Designing a minibinder against Peptidase E

The target is Peptidase E from Pseudomonas palleroniana, possibly one domain of it: MVASSGKTHPNILYISTANGDDRVKIRDFTAKYESAGCTVSNLTVFIPPFPDAGHVSSLFEQADIIYVAGGNTRAMLAVWREFGVTALLKNAWENGKILSGVSAGAICWFDYGHSDSGGRFALVDGMGLLPGALCPHFSSEAGREASFVELVQHEHIQPAYALDDGVALHFKNGKCHQVIHNSAAGLAYEMTTQAPYPIPLSHRSER

The starting binder has 67 residues: VALLEALREGDRVILVFGDPDDDASDEDQAERQRILLGLADRLREAAGAPPEERRAIVREFAAILNR

The binder has three helices and one strand. The strand runs between target strands, hydrogen bonding to the backbone of target Leu99 and Gly101 on one side and Val167, Leu169 and Phe171 on the other. The binder's second and third helices cover a surface that includes target Phe46, Phe50, Ala75, Val79 and Glu82, and its first helix touches target Ile98.

Every structure and binding outcome here comes from computation, not experiment. Each mutant is built on the best design so far, the incumbent, and compared with it.

1. Gln33Ser + Leu37Lys + Arg59Val + Ala62Trp. In the binder's second helix, Gln33 hydrogen bonds to the backbone of target Ala18 and Asn72, while Leu37 only grazes the target. In the third helix, Arg59 and Ala62 rest on target Phe50, and Ala62 also meets target Phe46. With these edits, predicted binding is down against the incumbent, which stays. The mutant has no reliable pose, so its contacts cannot be read. Serine may be too short for glutamine's bonds, or tryptophan too large for alanine's space.

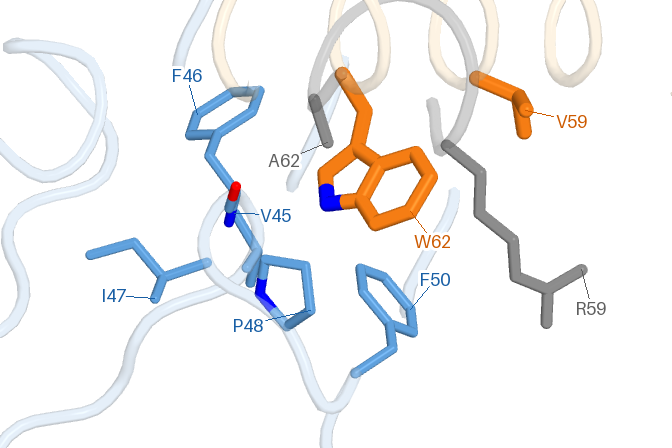
Ala62Trp and Arg59Val near target Phe46 and Phe50, with old side chains in gray, new ones in orange and target residues in blue. In every panel, a dashed line is a polar contact in that particular model; only those that persist from model to model count as bonds in the text.

2. Leu7Ile + Gly18Ser. Binder Leu7, in the first helix, touches target Ile98, and Gly18 ends the strand with a backbone bond to target Val167. In this binder, the pair is predicted to boost binding, and both edits are carried forward. Ile7 has no steady contact. Ser18 keeps the backbone bond, adds hydrogen bonds to target His137, Asp165 and Gly166, and lies against target Pro136 and Leu163. Neighbouring binder Phe17 leaves target Tyr67 but gains a backbone bond to target Ser103. A small hydroxyl side chain anchoring the strand's end is the likely benefit, though it is not tested alone.

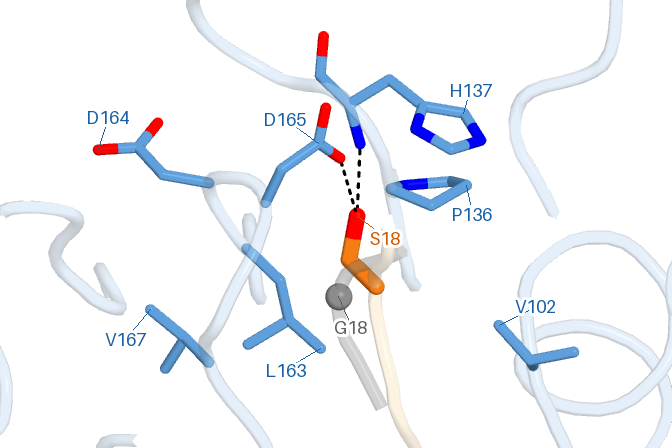
Gly18Ser among target Pro136, His137, Leu163, Asp165 and Val167.

3. Arg8Asp + Pro20Ala + Gln29Gly. Binder Arg8 has no steady partner, loop residue Pro20 touches target Asp165, and Gln29, in the second helix, bonds to target Asp22 and lies against target Lys25. Set against the incumbent, this mutant is a weaker predicted binder and is dropped. Asp8 remains free and Ala20 keeps its contact, but Gly29 loses both partners, and binder Leu15 slips off target Ile98. Removing the glutamine plausibly costs a polar link, and glycine also tends to destabilize helices.

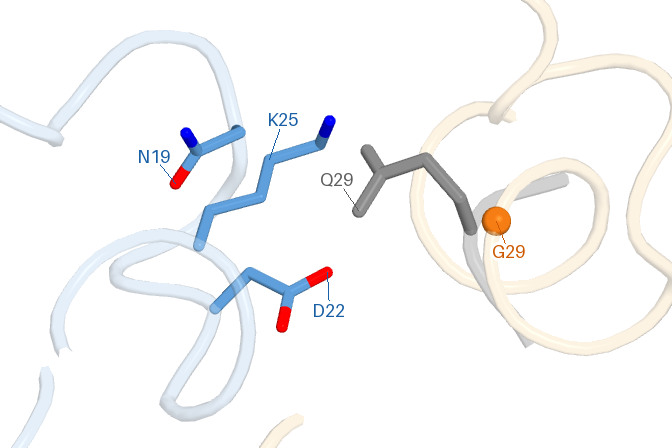
Gln29Gly beside target Asn19, Asp22 and Lys25.

4. Ala6Gly + Leu43Phe. Binder Ala6, in the first helix, has no steady contact, and Leu43, in the second, sits on target Ala78 and Val79. Here predicted binding is far down, and the incumbent stands. Gly6 merely brushes target Lys172. Phe43 exchanges target Val79 for Glu82, and binder Ser18 loses a hydrogen bond to target His137. The ring may fit this aliphatic patch less well than leucine, or glycine may loosen the first helix.

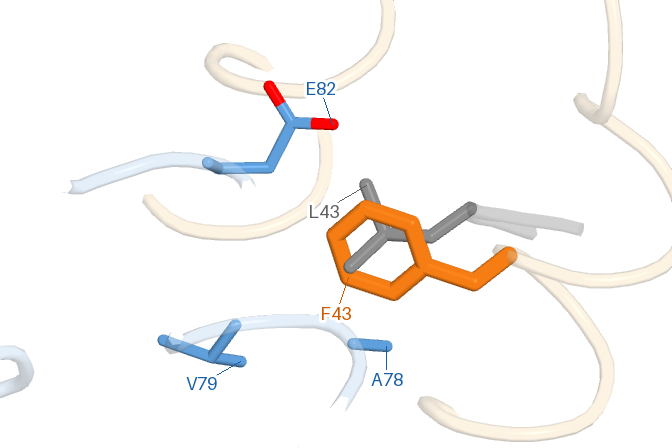
Leu43Phe with target Ala78, Val79 and Glu82.

5. Ala2Pro + Arg8Leu + Leu37Arg + Arg55Phe. Binder Ala2 and Leu37 make only glancing contacts and Arg8 no steady one, while Arg55, in the third helix, bonds to the backbone of target Glu82. These edits are expected to boost binding, and all four enter the incumbent. Pro2 and Leu8 have no steady partners, and Arg37 stays peripheral. Phe55 gives up the hydrogen bond and settles against target Glu82 and Phe83. Covering an aromatic neighbour with another ring is a plausible gain, although the credit belongs to the set.

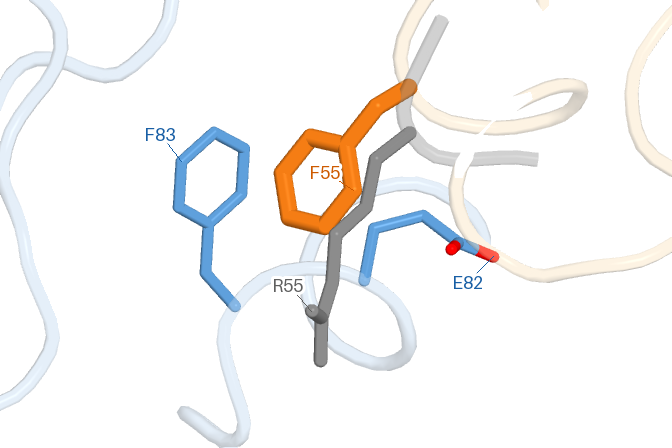
Arg55Phe next to target Glu82 and Phe83.

6. Arg54Lys + Leu65Gln. Both sit in the binder's third helix, where Arg54 forms a salt bridge with target Glu82 and Leu65 rests on target Phe46. Compared with the incumbent, this mutant is a far weaker predicted binder and is set aside. Lys54 preserves the salt bridge, whereas Gln65 hardly reaches target Phe46. Suspicion therefore falls on placing a polar amide where leucine covered a ring, though lysine may contribute.

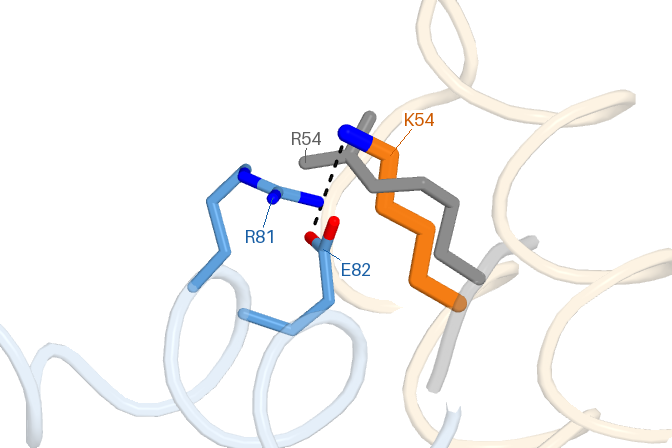
Arg54Lys alongside target Arg81 and Glu82.

7. Val13Phe + Leu36Phe + Val58Pro. Binder Val13, in the strand, touches target Ile98. Leu36, in the second helix, nestles among target Asn19, Gly20, Phe46, Asn72 and Ala75, and Val58, in the third, meets target Phe46 and Phe83. With this trio, predicted binding is sharply down, and nothing is kept. No dependable pose emerges. Either new ring could crowd its site, and proline, lacking a backbone NH, could disrupt the helix.

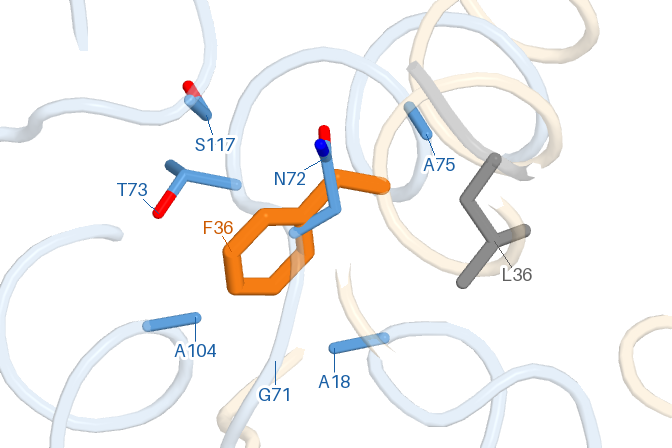
Leu36Phe, with the mutant laid onto the earlier design's pose, near target Ala18, Gly71, Asn72 and Ala75.

8. Asp23Glu + Arg32Met + Leu36Trp + Ala62Leu. Binder loop residue Asp23 bonds to target His137, and Arg32, in the second helix, bonds to the backbone of target Gly20 and lies against target Asp22. Leu36 and Ala62 both touch target Phe46. In this binder, the edits are predicted to reduce binding greatly, so the incumbent remains. The pose is again uncertain. Methionine cannot donate arginine's hydrogen bond, and larger side chains at 36 and 62 may overfill the space around target Phe46.

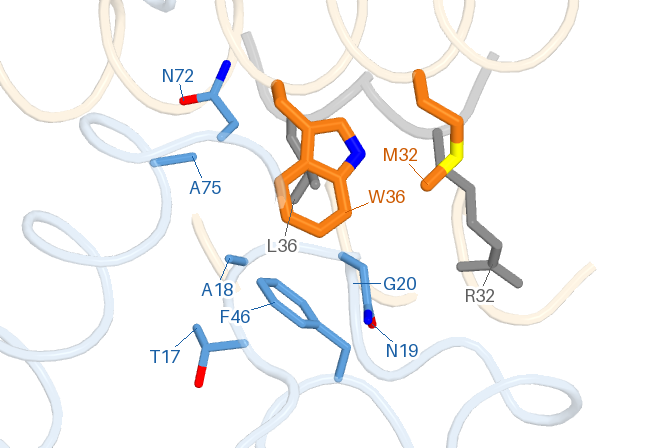
Leu36Trp and Arg32Met around target Asn19, Gly20, Phe46, Asn72 and Ala75.

9. Gln29Asn + Leu36Val + Pro51Lys + Arg59Lys. Binder Gln29 bonds to target Asn19 and Asp22, and Leu36 occupies its pocket. In the third helix, Pro51 grazes target Glu82 and Arg59 lies on target Phe50. This mutant is a much weaker predicted binder than the incumbent and is discarded. The lysines reproduce the old contacts, but Asn29 loses its hydrogen bonds and Val36 retains only target Asn72. Binder Gln33 also lets go of target Ala18 and Gly71. The shorter side chains probably fail to reach, which suggests that the pocket at 36 needs a close match in size.

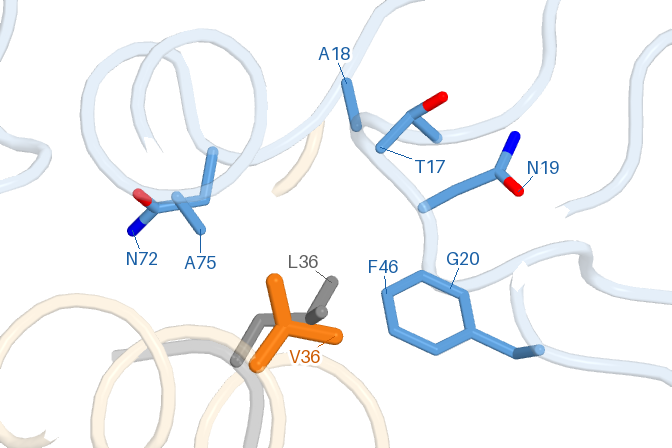
Leu36Val facing target Asn19, Gly20, Phe46, Asn72 and Ala75.

10. Asp11Met + Ile14Leu + Leu39Val + Leu43Val. Binder loop residue Asp11 forms a salt bridge with target Lys172, and strand residue Ile14 sits among target Trp93, Leu99, Trp109, Leu129 and Leu130. In the second helix, Leu39 touches target Phe46 and Val79, and Leu43 touches target Ala78 and Val79. Predicted binding is far down against the incumbent, which is retained. There is no trustworthy pose to inspect. Branching next to the backbone suits strands better than helices, so taking it from 14 and adding it at 39 and 43 may weaken both elements.

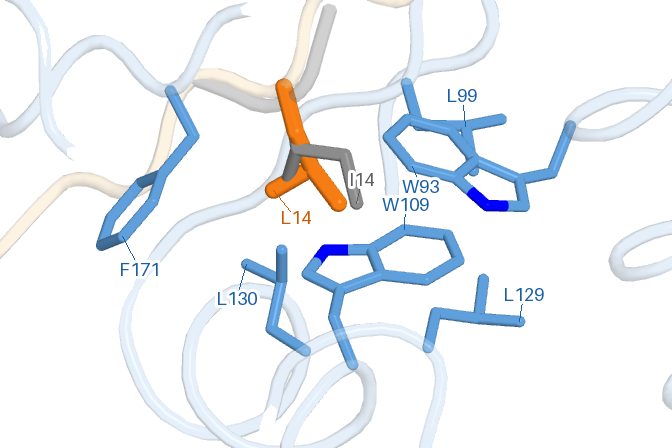
Ile14Leu amid target Trp93, Leu99, Trp109, Leu129, Leu130 and Phe171.

11. Arg37Thr + Ala40Val. In the binder's second helix, Arg37 skims target Asn72 and Ser117, and Ala40 lies against target Arg74 and Ala75. The pair is modelled to reduce binding and is not adopted. Thr37 gains a hydrogen bond to target Asn72 and Val40 keeps alanine's partners, yet binder Leu36 loses target Asn19 and binder Leu43 loses target Val79. The branched residues may nudge the helix out of place, at a cost the new bond does not repay.

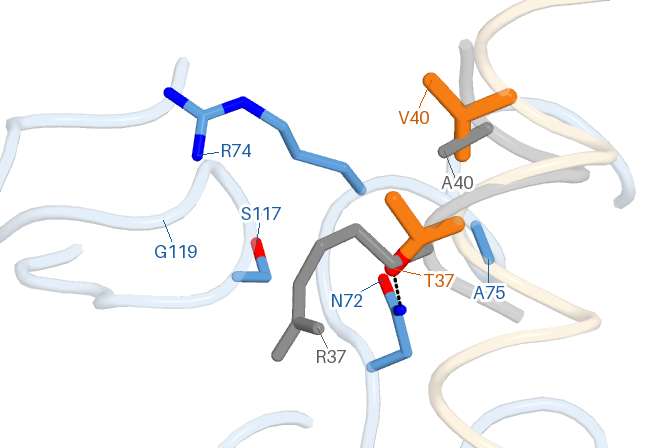
Ala40Val and Arg37Thr by target Asn72, Arg74, Ala75 and Ser117.

12. Asp23Thr + Arg54Asp. Binder Asp23 hydrogen bonds to target His137, close to target Glu141, and Arg54 pairs with target Glu82. Set against the incumbent, this mutant is a far weaker predicted binder and goes no further. Thr23 has no steady contact, and Asp54 puts a negative charge beside target Glu82. Turning attraction into repulsion is a likely cause, perhaps compounded by the lost histidine bond.

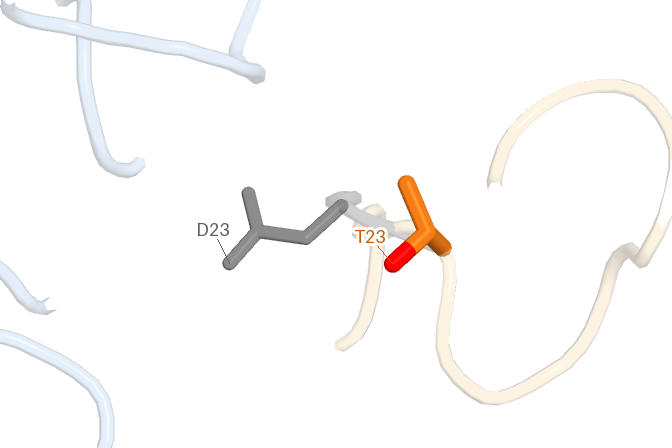
Asp23Thr, with the old binder laid onto the new pose and no target residue close enough to be drawn.

13. Asp11Glu + Phe17Met + Gln33Thr + Leu36Ala. Binder Asp11 pairs with target Lys172, and strand residue Phe17 lies on target Gly101, Val102 and Ala168. Gln33 bonds to the target backbone, and Leu36 fills its pocket. With these edits, predicted binding is steeply down, and the incumbent holds. No pose can be assigned with confidence. Plausibly, methionine replaces the flat ring poorly, threonine cannot span glutamine's distance, and alanine leaves a cavity.

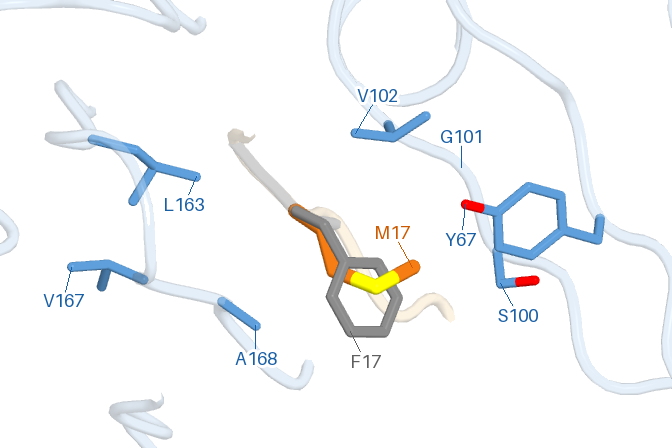
Phe17Met near target Tyr67, Gly101, Val102 and Ala168.

14. Val1Asp + Leu3Ile + Arg12Gly. At the binder's N-terminus, Val1 and Leu3 have no steady contacts. Arg12, in the loop before the strand, lies on target Trp93 and Glu94 and makes backbone bonds to target Asn173. In this binder, the edits are predicted to boost binding, and all three are carried forward. Asp1 forms a salt bridge with target Lys32 and a hydrogen bond with target Tyr33, while Ile3 meets target Ile65 and Tyr67. Binder Leu4, Ala6 and Glu9 now reach target Tyr33, Ile98 and His170, respectively. Gly12 keeps a backbone bond to target Asn173 but sheds arginine's packing, and binder Asp11 loses its salt bridge. The first helix appears to dock more fully, perhaps helped by a more flexible loop, though no edit is isolated.

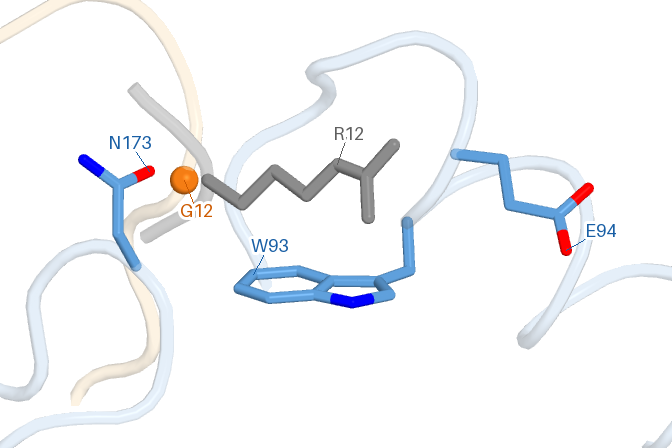
Arg12Gly beside target Trp93, Glu94 and Asn173.

15. Ala6Ser + Ala47Phe. Binder Ala6 now rests on target Ile98, and the backbone of loop residue Ala47 bonds to target Arg81. This mutant is a far weaker predicted binder than the incumbent and is not kept. Ser6 leaves target Ile98 and only brushes the area around target His170, and Phe47 has no steady contact. Binder Asp1 loses target Tyr33, and binder Ile3 loses target Ile65. Like glycine, serine favors helices less than alanine does, so it may unsettle the first helix, but the loop edit could also be responsible.

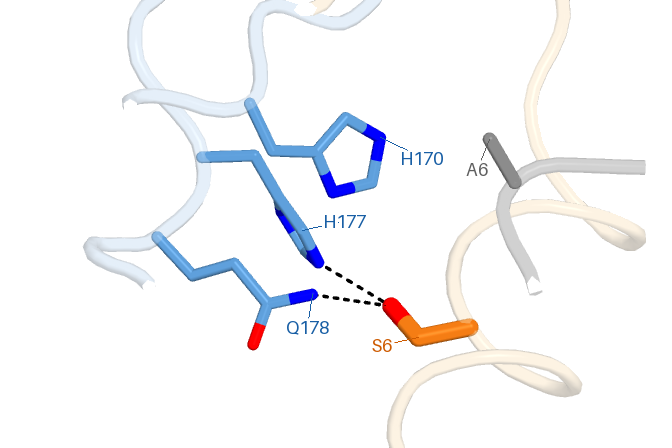
Ala6Ser, with the old binder laid onto the new pose, near target His170, His177 and Gln178.

The best design overall is mutant 14, which also inherits the edits of mutants 2 and 5. Its modelled interface is confident, and it is predicted to bind far better than the start.

Its sequence is: DPILEAILEGDGVILVFSDPDDDASDEDQAERQRILRGLADRLREAAGAPPEERFAIVREFAAILNR

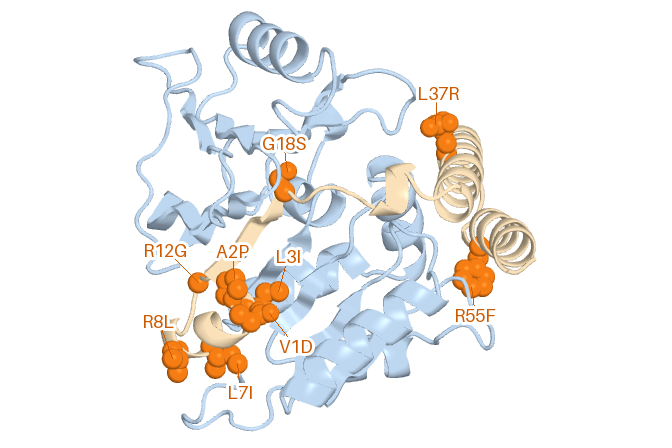
The whole final complex, with the target in pale blue, the binder in pale orange and side chains that differ from the start as orange spheres.

What does this target want? Because edits always come in groups, preferences at single positions are inferences. The predictions favor a binder strand at 13 to 18 that pairs with the target backbone on both sides, with hydrophobic Val13, Ile14, Val16 and Phe17, and a small hydrogen-bonding Ser18 near target His137 and Asp165. They also favor a docked first helix, with an acid at 1 facing target Lys32, isoleucines at 3 and 7 near target Ile65, alanine at 6 and glycine in the following loop at 12.

In the binder's second helix, the predictions favor long polar side chains at 29, 32 and 33, leucines at 36, 39 and 43, and alanine at 40. In the third, they favor arginine at 54 opposite target Glu82, phenylalanine at 55 beside target Phe83, and Val58, Ala62 and Leu65 over target Phe46. They disfavor designs that enlarge or shrink binder Leu36, add bulk at 62, shorten the glutamines, put glycine or proline inside a helix, make 65 polar, or set an acid against target Glu82.